The starting design was a 118-residue nanobody directed against a galectin from Laurasiatheria.

Target sequence: MLSAWGRPTCVSRPRPWFPRTPDSPPLNLQNVPHKMSLPEGIRVGTVMRIRGVVPEKAGRFYVNLLCGEGPGGEAALHFNPRLDESTVVFNSLEQGTWGREERGSGIPFQHGQPFDVLLIATEEGFKAVVGDSEYHHFRYRIPPARVRLLEVGGDLQLQSVKIF

Starting design: EVQLVESGGGLVQPGGSLRLSCTASGMSLDDAIIGWYRQAPGNQRELAATILLSEFTNYADSVKGRFTISRDKNTVYLQMNSLKPEDTAVYYCHLKDLSADDPDEGYWGQGTQVTVSS

Modelled complex:
Amino acid sequence: MLSAWGRPTCVSRPRPWFPRTPDSPPLNLQNVPHKMSLPEGIRVGTVMRIRGVVPEKAGRFYVNLLCGEGPGGEAALHFNPRLDESTVVFNSLEQGTWGREERGSGIPFQHGQPFDVLLIATEEGFKAVVGDSEYHHFRYRIPPARVRLLEVGGDLQLQSVKIF
Amino acid sequence: EVQLVESGGGLVQPGGSLRLSCTASGMSLDDAIIGWYRQAPGNQRELAATILLSEFTNYADSVKGRFTISRDKNTVYLQMNSLKPEDTAVYYCHLKDLSADDPDEGYWGQGTQVTVSS
Repeated sequence: MLSAWGRPTCVSRPRPWFPRTPDSPPLNLQNVPHKMSLPEGIRVGTVMRIRGVVPEKAGRFYVNLLCGEGPGGEAALHFNPRLDESTVVFNSLEQGTWGREERGSGIPFQHGQPFDVLLIATEEGFKAVVGDSEYHHFRYRIPPARVRLLEVGGDLQLQSVKIF
Repeated sequence: EVQLVESGGGLVQPGGSLRLSCTASGMSLDDAIIGWYRQAPGNQRELAATILLSEFTNYADSVKGRFTISRDKNTVYLQMNSLKPEDTAVYYCHLKDLSADDPDEGYWGQGTQVTVSS
């Protein structure tokens, strides 16, 4: 039984309305990683847009492109802005083992500031665009077609995640 | 209101070239994936080419090396070289707004006919 998710602690839940516009809360209000299913994986031309705000005292946040959940799970991409190290770390996770870290030049995120990230699936790899500038190109180590889940967590105020 | 106006279609001999253009109004292309889909008679509409941020291009395998997509401000161009009879189709400009709430929604032009006659 999933006790945390089987019965929310709040007894008053608003429900009596007809959907015409999204009324979901801001993505980060639940203090859990935001997860989005990608049942058909990622194809060349897929654009993942992540927008949010870096908190004043943020250490790190991440976007994971996962092949599934569970022990021995794999990540085609771990995208990890590290304000505490002034860089962004890119890696893969293969059968429980981190691959070789790749680090971009500088840190295109600032405490207290909004950000707009595109992760673009190209023929050769994921290109990370922050603002209007390409930051890093991470060549594929795991086929993007195997990705099944996008996960965002860590020290961020997430505003939106959209797949195009 | 977003509007897309296509031009440049016509009749061309096999091996010839055409250049399509699509001018967008009502929004900036800086927040859009824009490009061309095509539909031959009796077939489903299929991707030909798209462009994002004047740089990130995506082509159908059937047109790679022959078609080139490019952008200048709010106009997108499709240069079609080495045209073949199987390229005969109605070509539709398509815009997908990256700021939209529904990522599957987009805007379509009215289409322009390309005919490669034998």

Both chains are numbered sequentially, not by an antibody scheme. Every structure and outcome described here was computed, and none was measured in a laboratory.

The nanobody sat mainly against the target's strands. Its I33, in CDR1, rested on target V47. In CDR2, L52 lay against target I120, F56 covered target I120, K127 and V129, and E55 sat near the similarly charged target E134. In CDR3, K96, L98 and P103 gathered around target F164, while the backbones of L98 and A100 hydrogen-bonded to target R49 and K162, respectively. Framework K64 formed a salt bridge with target E123.

Each trial made substitutions in the best nanobody so far, called the reference, which was initially the starting design.

## Trial 1: positions 28, 55 and 57

S28->D, E55->R and T57->V were together predicted to destabilize the complex. Neither S28 nor T57 had made steady target contact. Arginine at 55 might have turned repulsion from target E134 into attraction, but the variant could not be placed reliably, and the contacts do not explain the loss.

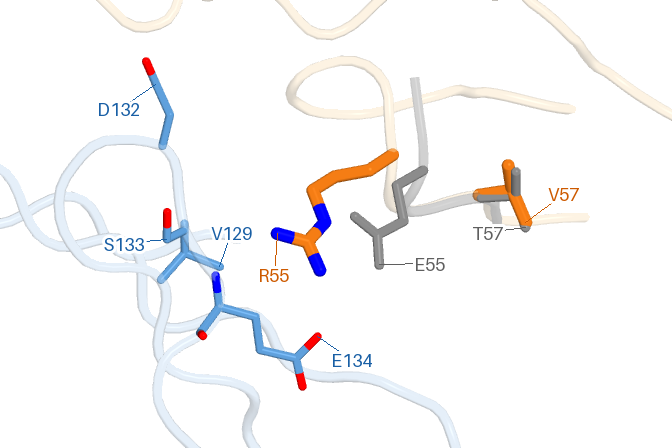
E55->R and T57->V, overlaid on the reference pose near target D132 and E134, with old side chains gray, new ones orange and target residues blue. These views use one predicted model apiece and draw its polar contacts as dashes; the text follows the consensus of the predictions, so the two can differ.

## Trial 2: positions 52 and 101

With L52->N and D101->T, the nanobody was predicted to bind far more weakly, and no dependable pose emerged. D101 had only grazed target K162, whereas L52 had lain against target I120. A polar amide plausibly suited that hydrophobic surface poorly, although neither substitution was tested alone.

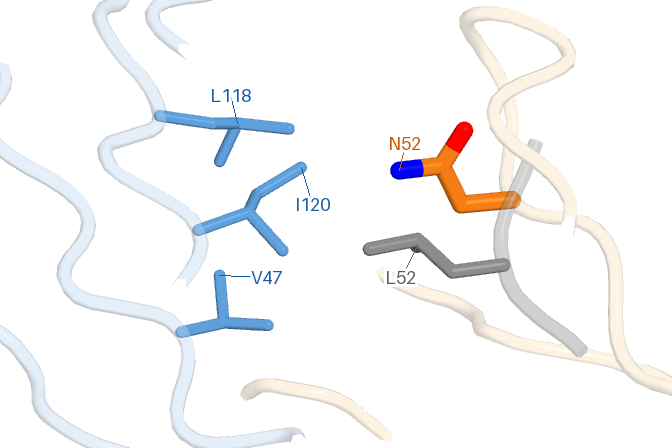
L52->N with target V47, L118 and I120.

## Trial 3: positions 33 and 56

Pairing I33->V with F56->Y was predicted to destabilize the complex severely. Valine shortened the side chain that had reached target V47, and tyrosine added a hydroxyl to the ring over target I120, K127 and V129. With the pose uncertain, this trial alone could not separate their effects.

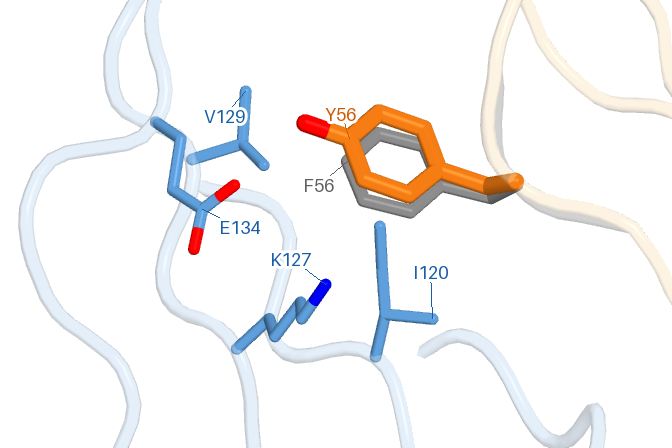
F56->Y, overlaid on the reference pose beside target I120, K127, V129 and E134.

## Trial 4: positions 97 and 99

Much weaker binding was predicted for D97->E with S99->F. The original residues had only brushed target F164 and R49, respectively, and the variant had no reliable pose. The larger side chains may have crowded the interface or altered the shape of CDR3.

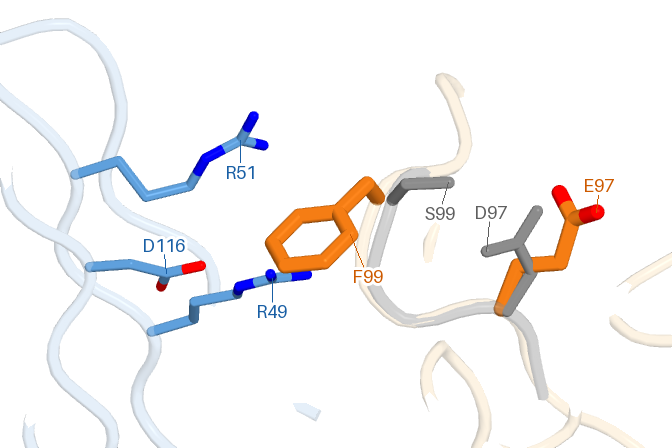
S99->F and D97->E, overlaid on the reference pose near target R49, R51 and D116.

## Trial 5: positions 56, 99 and 103

F56->R, S99->R and P103->T were predicted to weaken binding greatly, leaving the pose unresolved. They removed the rings that had met the target's I120 patch and F164. They also introduced positive charges near target K127 and R49, so both lost packing and repulsion were possible causes.

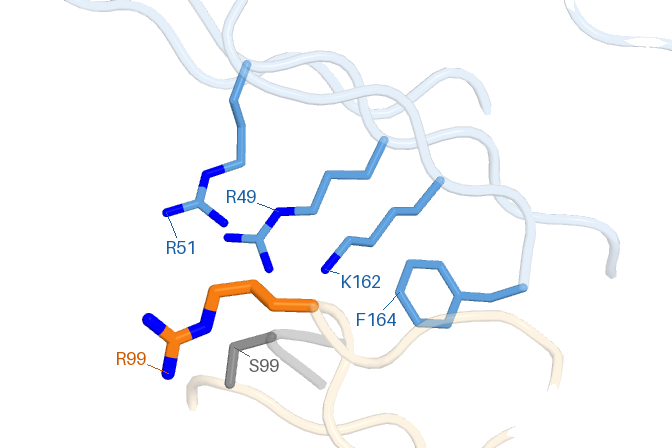
S99->R, overlaid on the reference pose near target R49, K162 and F164.

## Trial 6: positions 101 and 103

The combination of D101->Y and P103->I was predicted to be strongly destabilizing. D101 had made little contact, but P103 had rested on target F164. No trustworthy pose was obtained. Isoleucine preserved hydrophobicity, so the loop may have needed proline's rigidity or been unable to accommodate the tyrosine.

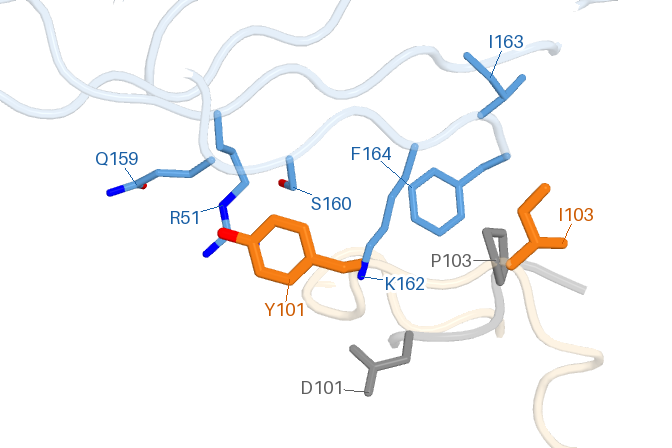
D101->Y and P103->I, overlaid on the reference pose near target R51, K162 and F164.

## Trial 7: positions 98 and 100

A variant carrying L98->P and A100->I was predicted to bind far more weakly and had no convincing placement. The original residues had made backbone hydrogen bonds to target R49 and K162. Proline and branched isoleucine both restrict the backbone and may have disturbed that geometry.

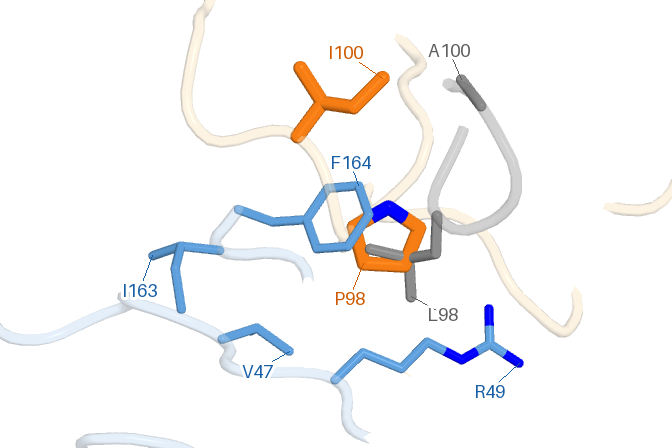
L98->P and A100->I, overlaid on the reference pose near target R49 and F164.

## Trial 8: positions 53, 55 and 98

For L53->M, E55->R and L98->E, the prediction was a much less stable complex. L53 had just reached target L118, and E55 had neighbored target E134. Glutamate at 98 put a charge where leucine had covered target F164, a plausible cost, but the pose was too uncertain to confirm it.

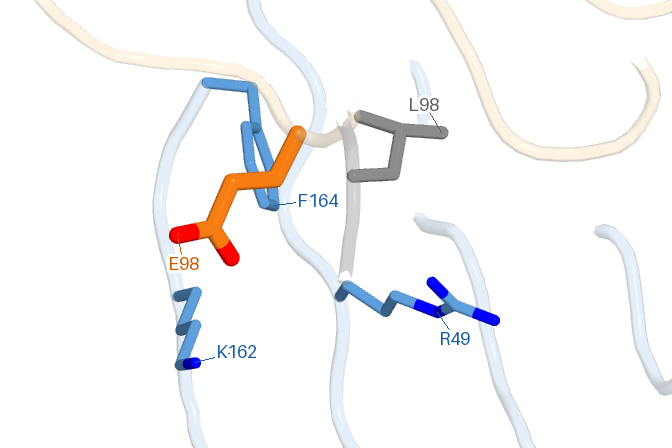
L98->E, overlaid on the reference pose beside target R49, K162 and F164.

## Trial 9: position 56

F56->Y alone was predicted to stabilize the complex, and this variant became the reference. The pose shifted, but the ring stayed on target I120, K127 and V129 and gained a hydrogen bond to target E134. Tyrosine thus appeared to suit a nonpolar patch with an acidic edge. By comparison, I33->V was the likely liability in trial 3.

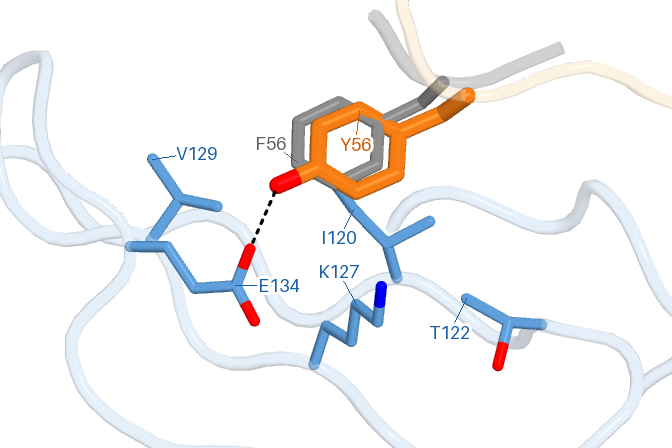
F56->Y with target I120, K127, V129 and E134.

## Trial 10: position 56

After Y56->N, the nanobody was predicted to bind more weakly, so tyrosine was retained. Asparagine gave up the ring's packing and its bond to target E134. In a shifted pose, binder N56, N58 and the T57 backbone all hydrogen-bonded to target K127, while binder L52 moved from target I120 to L118. The new polar contacts apparently could not replace an aromatic ring.

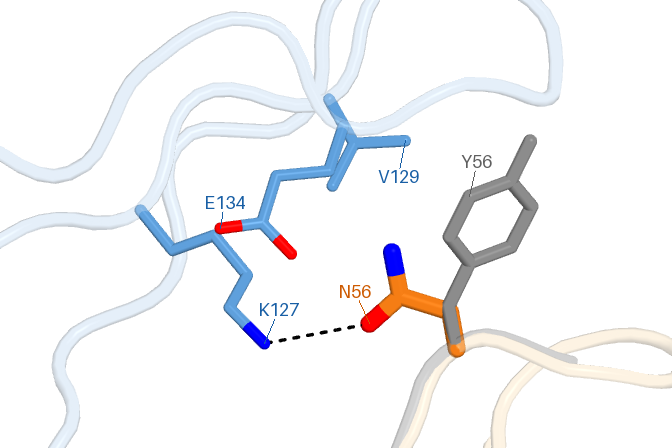
Y56->N beside target K127, V129 and E134, with the reference overlaid on the new pose.

## Trial 11: positions 30, 31 and 99

D30->N, D31->R and S99->N were predicted to tighten binding, and all were carried forward. Position 30 had no steady contact before or after. D31 had formed a salt bridge with target R49. R31 instead bridged to target D116 and D132 and hydrogen-bonded to the backbone of target G131, despite lying near the positive R49.

N99 turned serine's marginal contact with target R49 into a hydrogen bond, while binder D101 lost a salt bridge to target K162. Engaging the acidic pair probably helped, although no substitution was isolated.

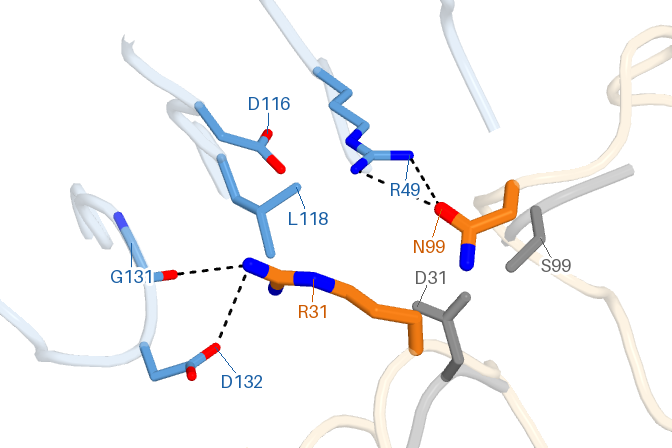
D31->R and S99->N with target R49, D116, G131 and D132.

## Trial 12: position 100

On its own, A100->P was predicted to destabilize the complex greatly, and the pose became indeterminate. Alanine's backbone had hydrogen-bonded to target K162. Proline lacks an amide hydrogen and constrains the chain, either of which could have disrupted that arrangement.

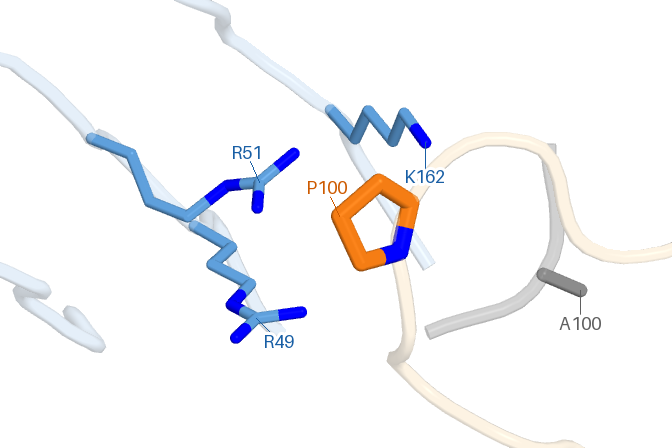
A100->P, overlaid on the reference pose near target R49, R51 and K162.

## Trial 13: positions 52 and 53

L52->I with L53->Q left predicted binding essentially unchanged, and the reference stood. Isoleucine kept leucine's contacts with target V47 and I120 and added target G45, while glutamine, like the leucine before it, only skimmed the surface. Binder L98 gained target V47, but binder N58 and K96 lost their packing on target G45 and F164, respectively. These changes may have offset one another.

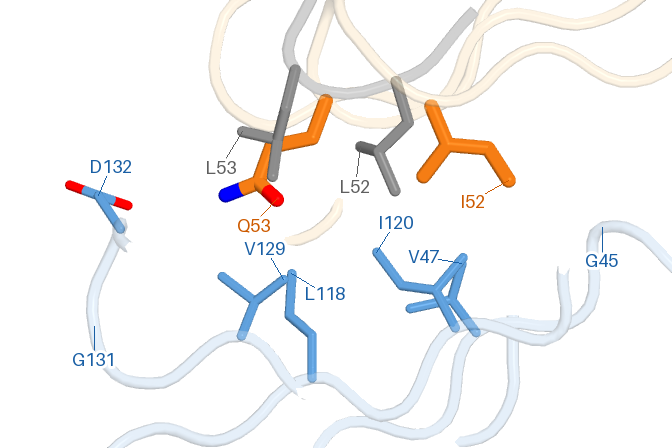
L52->I and L53->Q with target G45, V47, L118 and I120.

## Trial 14: positions 54 and 56

Tighter binding was predicted for S54->K with Y56->F, which gave a new reference. Neither serine nor lysine at 54 contacted the target steadily. Phenylalanine stayed on target I120, K127 and V129 but lost the contact and hydrogen bond with target E134. The contacts do not explain the gain, though they suggest that the hydroxyl was dispensable.

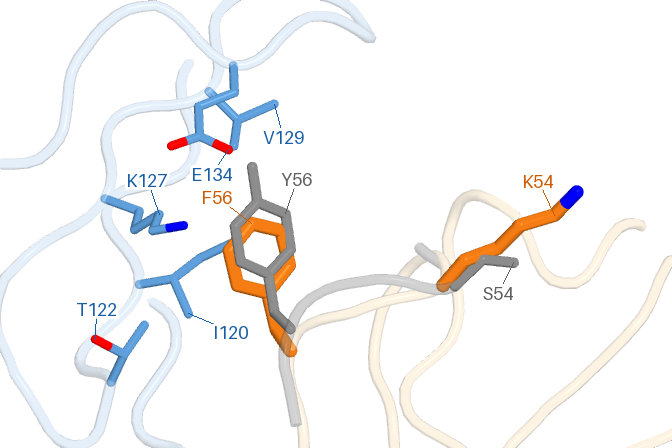
Y56->F and S54->K with target I120, K127, V129 and E134.

## Trial 15: positions 56 and 98

Together, F56->Y and L98->M were predicted to stabilize the complex, and both entered the reference. Tyrosine restored the hydrogen bond to target E134. Methionine kept leucine's backbone bond to target R49 and its contact with target F164, and its flexible chain also lay against R49. Binder R31 and I33 gained packing on target R49 and F164, respectively. Either substitution could have contributed.

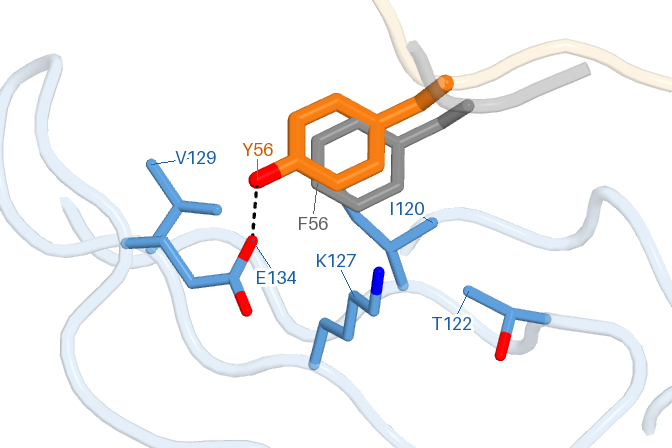
F56->Y beside target I120, K127, V129 and E134.

## Trial 16: positions 52, 55 and 96

The set L52->I, E55->P and K96->R was predicted to bind far more weakly and was not kept. Proline removed the like-charge pairing with target E134, and arginine still rested on target F164. However, the pose shifted: I52 held target I120 but lost V47, and binder R31 and M98 stopped packing on target R49, with M98 gaining target L118. Since I52 had been tolerated in trial 13, P55 or R96 was the likelier cause.

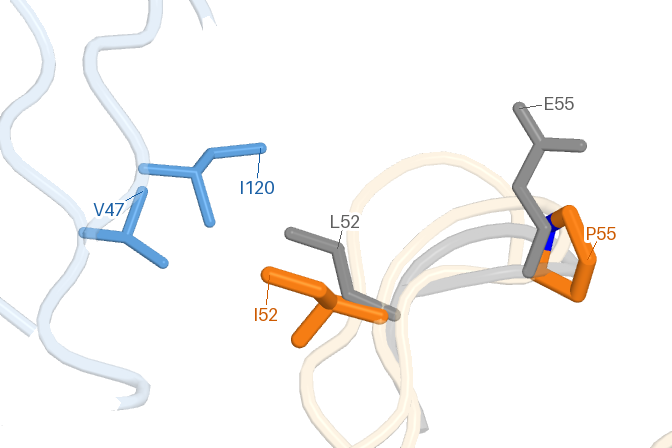
L52->I and E55->P near target V47 and I120, with the reference overlaid on the new pose.

## What the predictions favor

The best design came from trial 15 and carried D30->N, D31->R, S54->K, F56->Y, L98->M and S99->N. It was predicted to bind far more tightly than the starting design, through a confidently modelled interface in which binder N30 also hydrogen-bonded to target D132.

Final sequence: EVQLVESGGGLVQPGGSLRLSCTASGMSLNRAIIGWYRQAPGNQRELAATILLKEYTNYADSVKGRFTISRDKNTVYLQMNSLKPEDTAVYYCHLKDMNADDPDEGYWGQGTQVTVSS

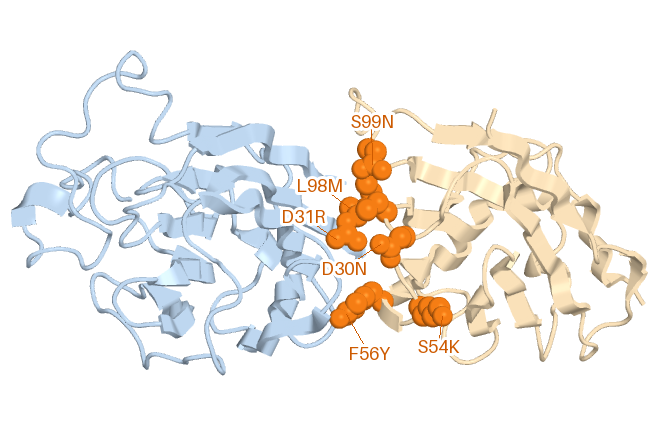
The final complex, with the target pale blue, the nanobody pale orange and side chains that differ from the start as orange spheres.

The predictions favored a hydrophobic center: an aromatic residue at binder position 56 over target I120, K127 and V129, isoleucine at 33 and leucine or isoleucine at 52 against target V47, and methionine or leucine at 98 joining K96 and P103 around target F164. At the polar edges, the best design used R31 for target D116 and D132, N99 for target R49, and framework K64 for target E123. Its CDR3 backbone bonded to target R49 and K162 through positions 98 and 100.

The clearest things to avoid were proline at 100 and a small polar residue at 56, with valine at 33 implicated by comparison. Combinations that put polar residues at 52 or 98, placed bulky ones at 99 or replaced P103 also fared poorly, as did every combination that replaced E55, despite its proximity to target E134.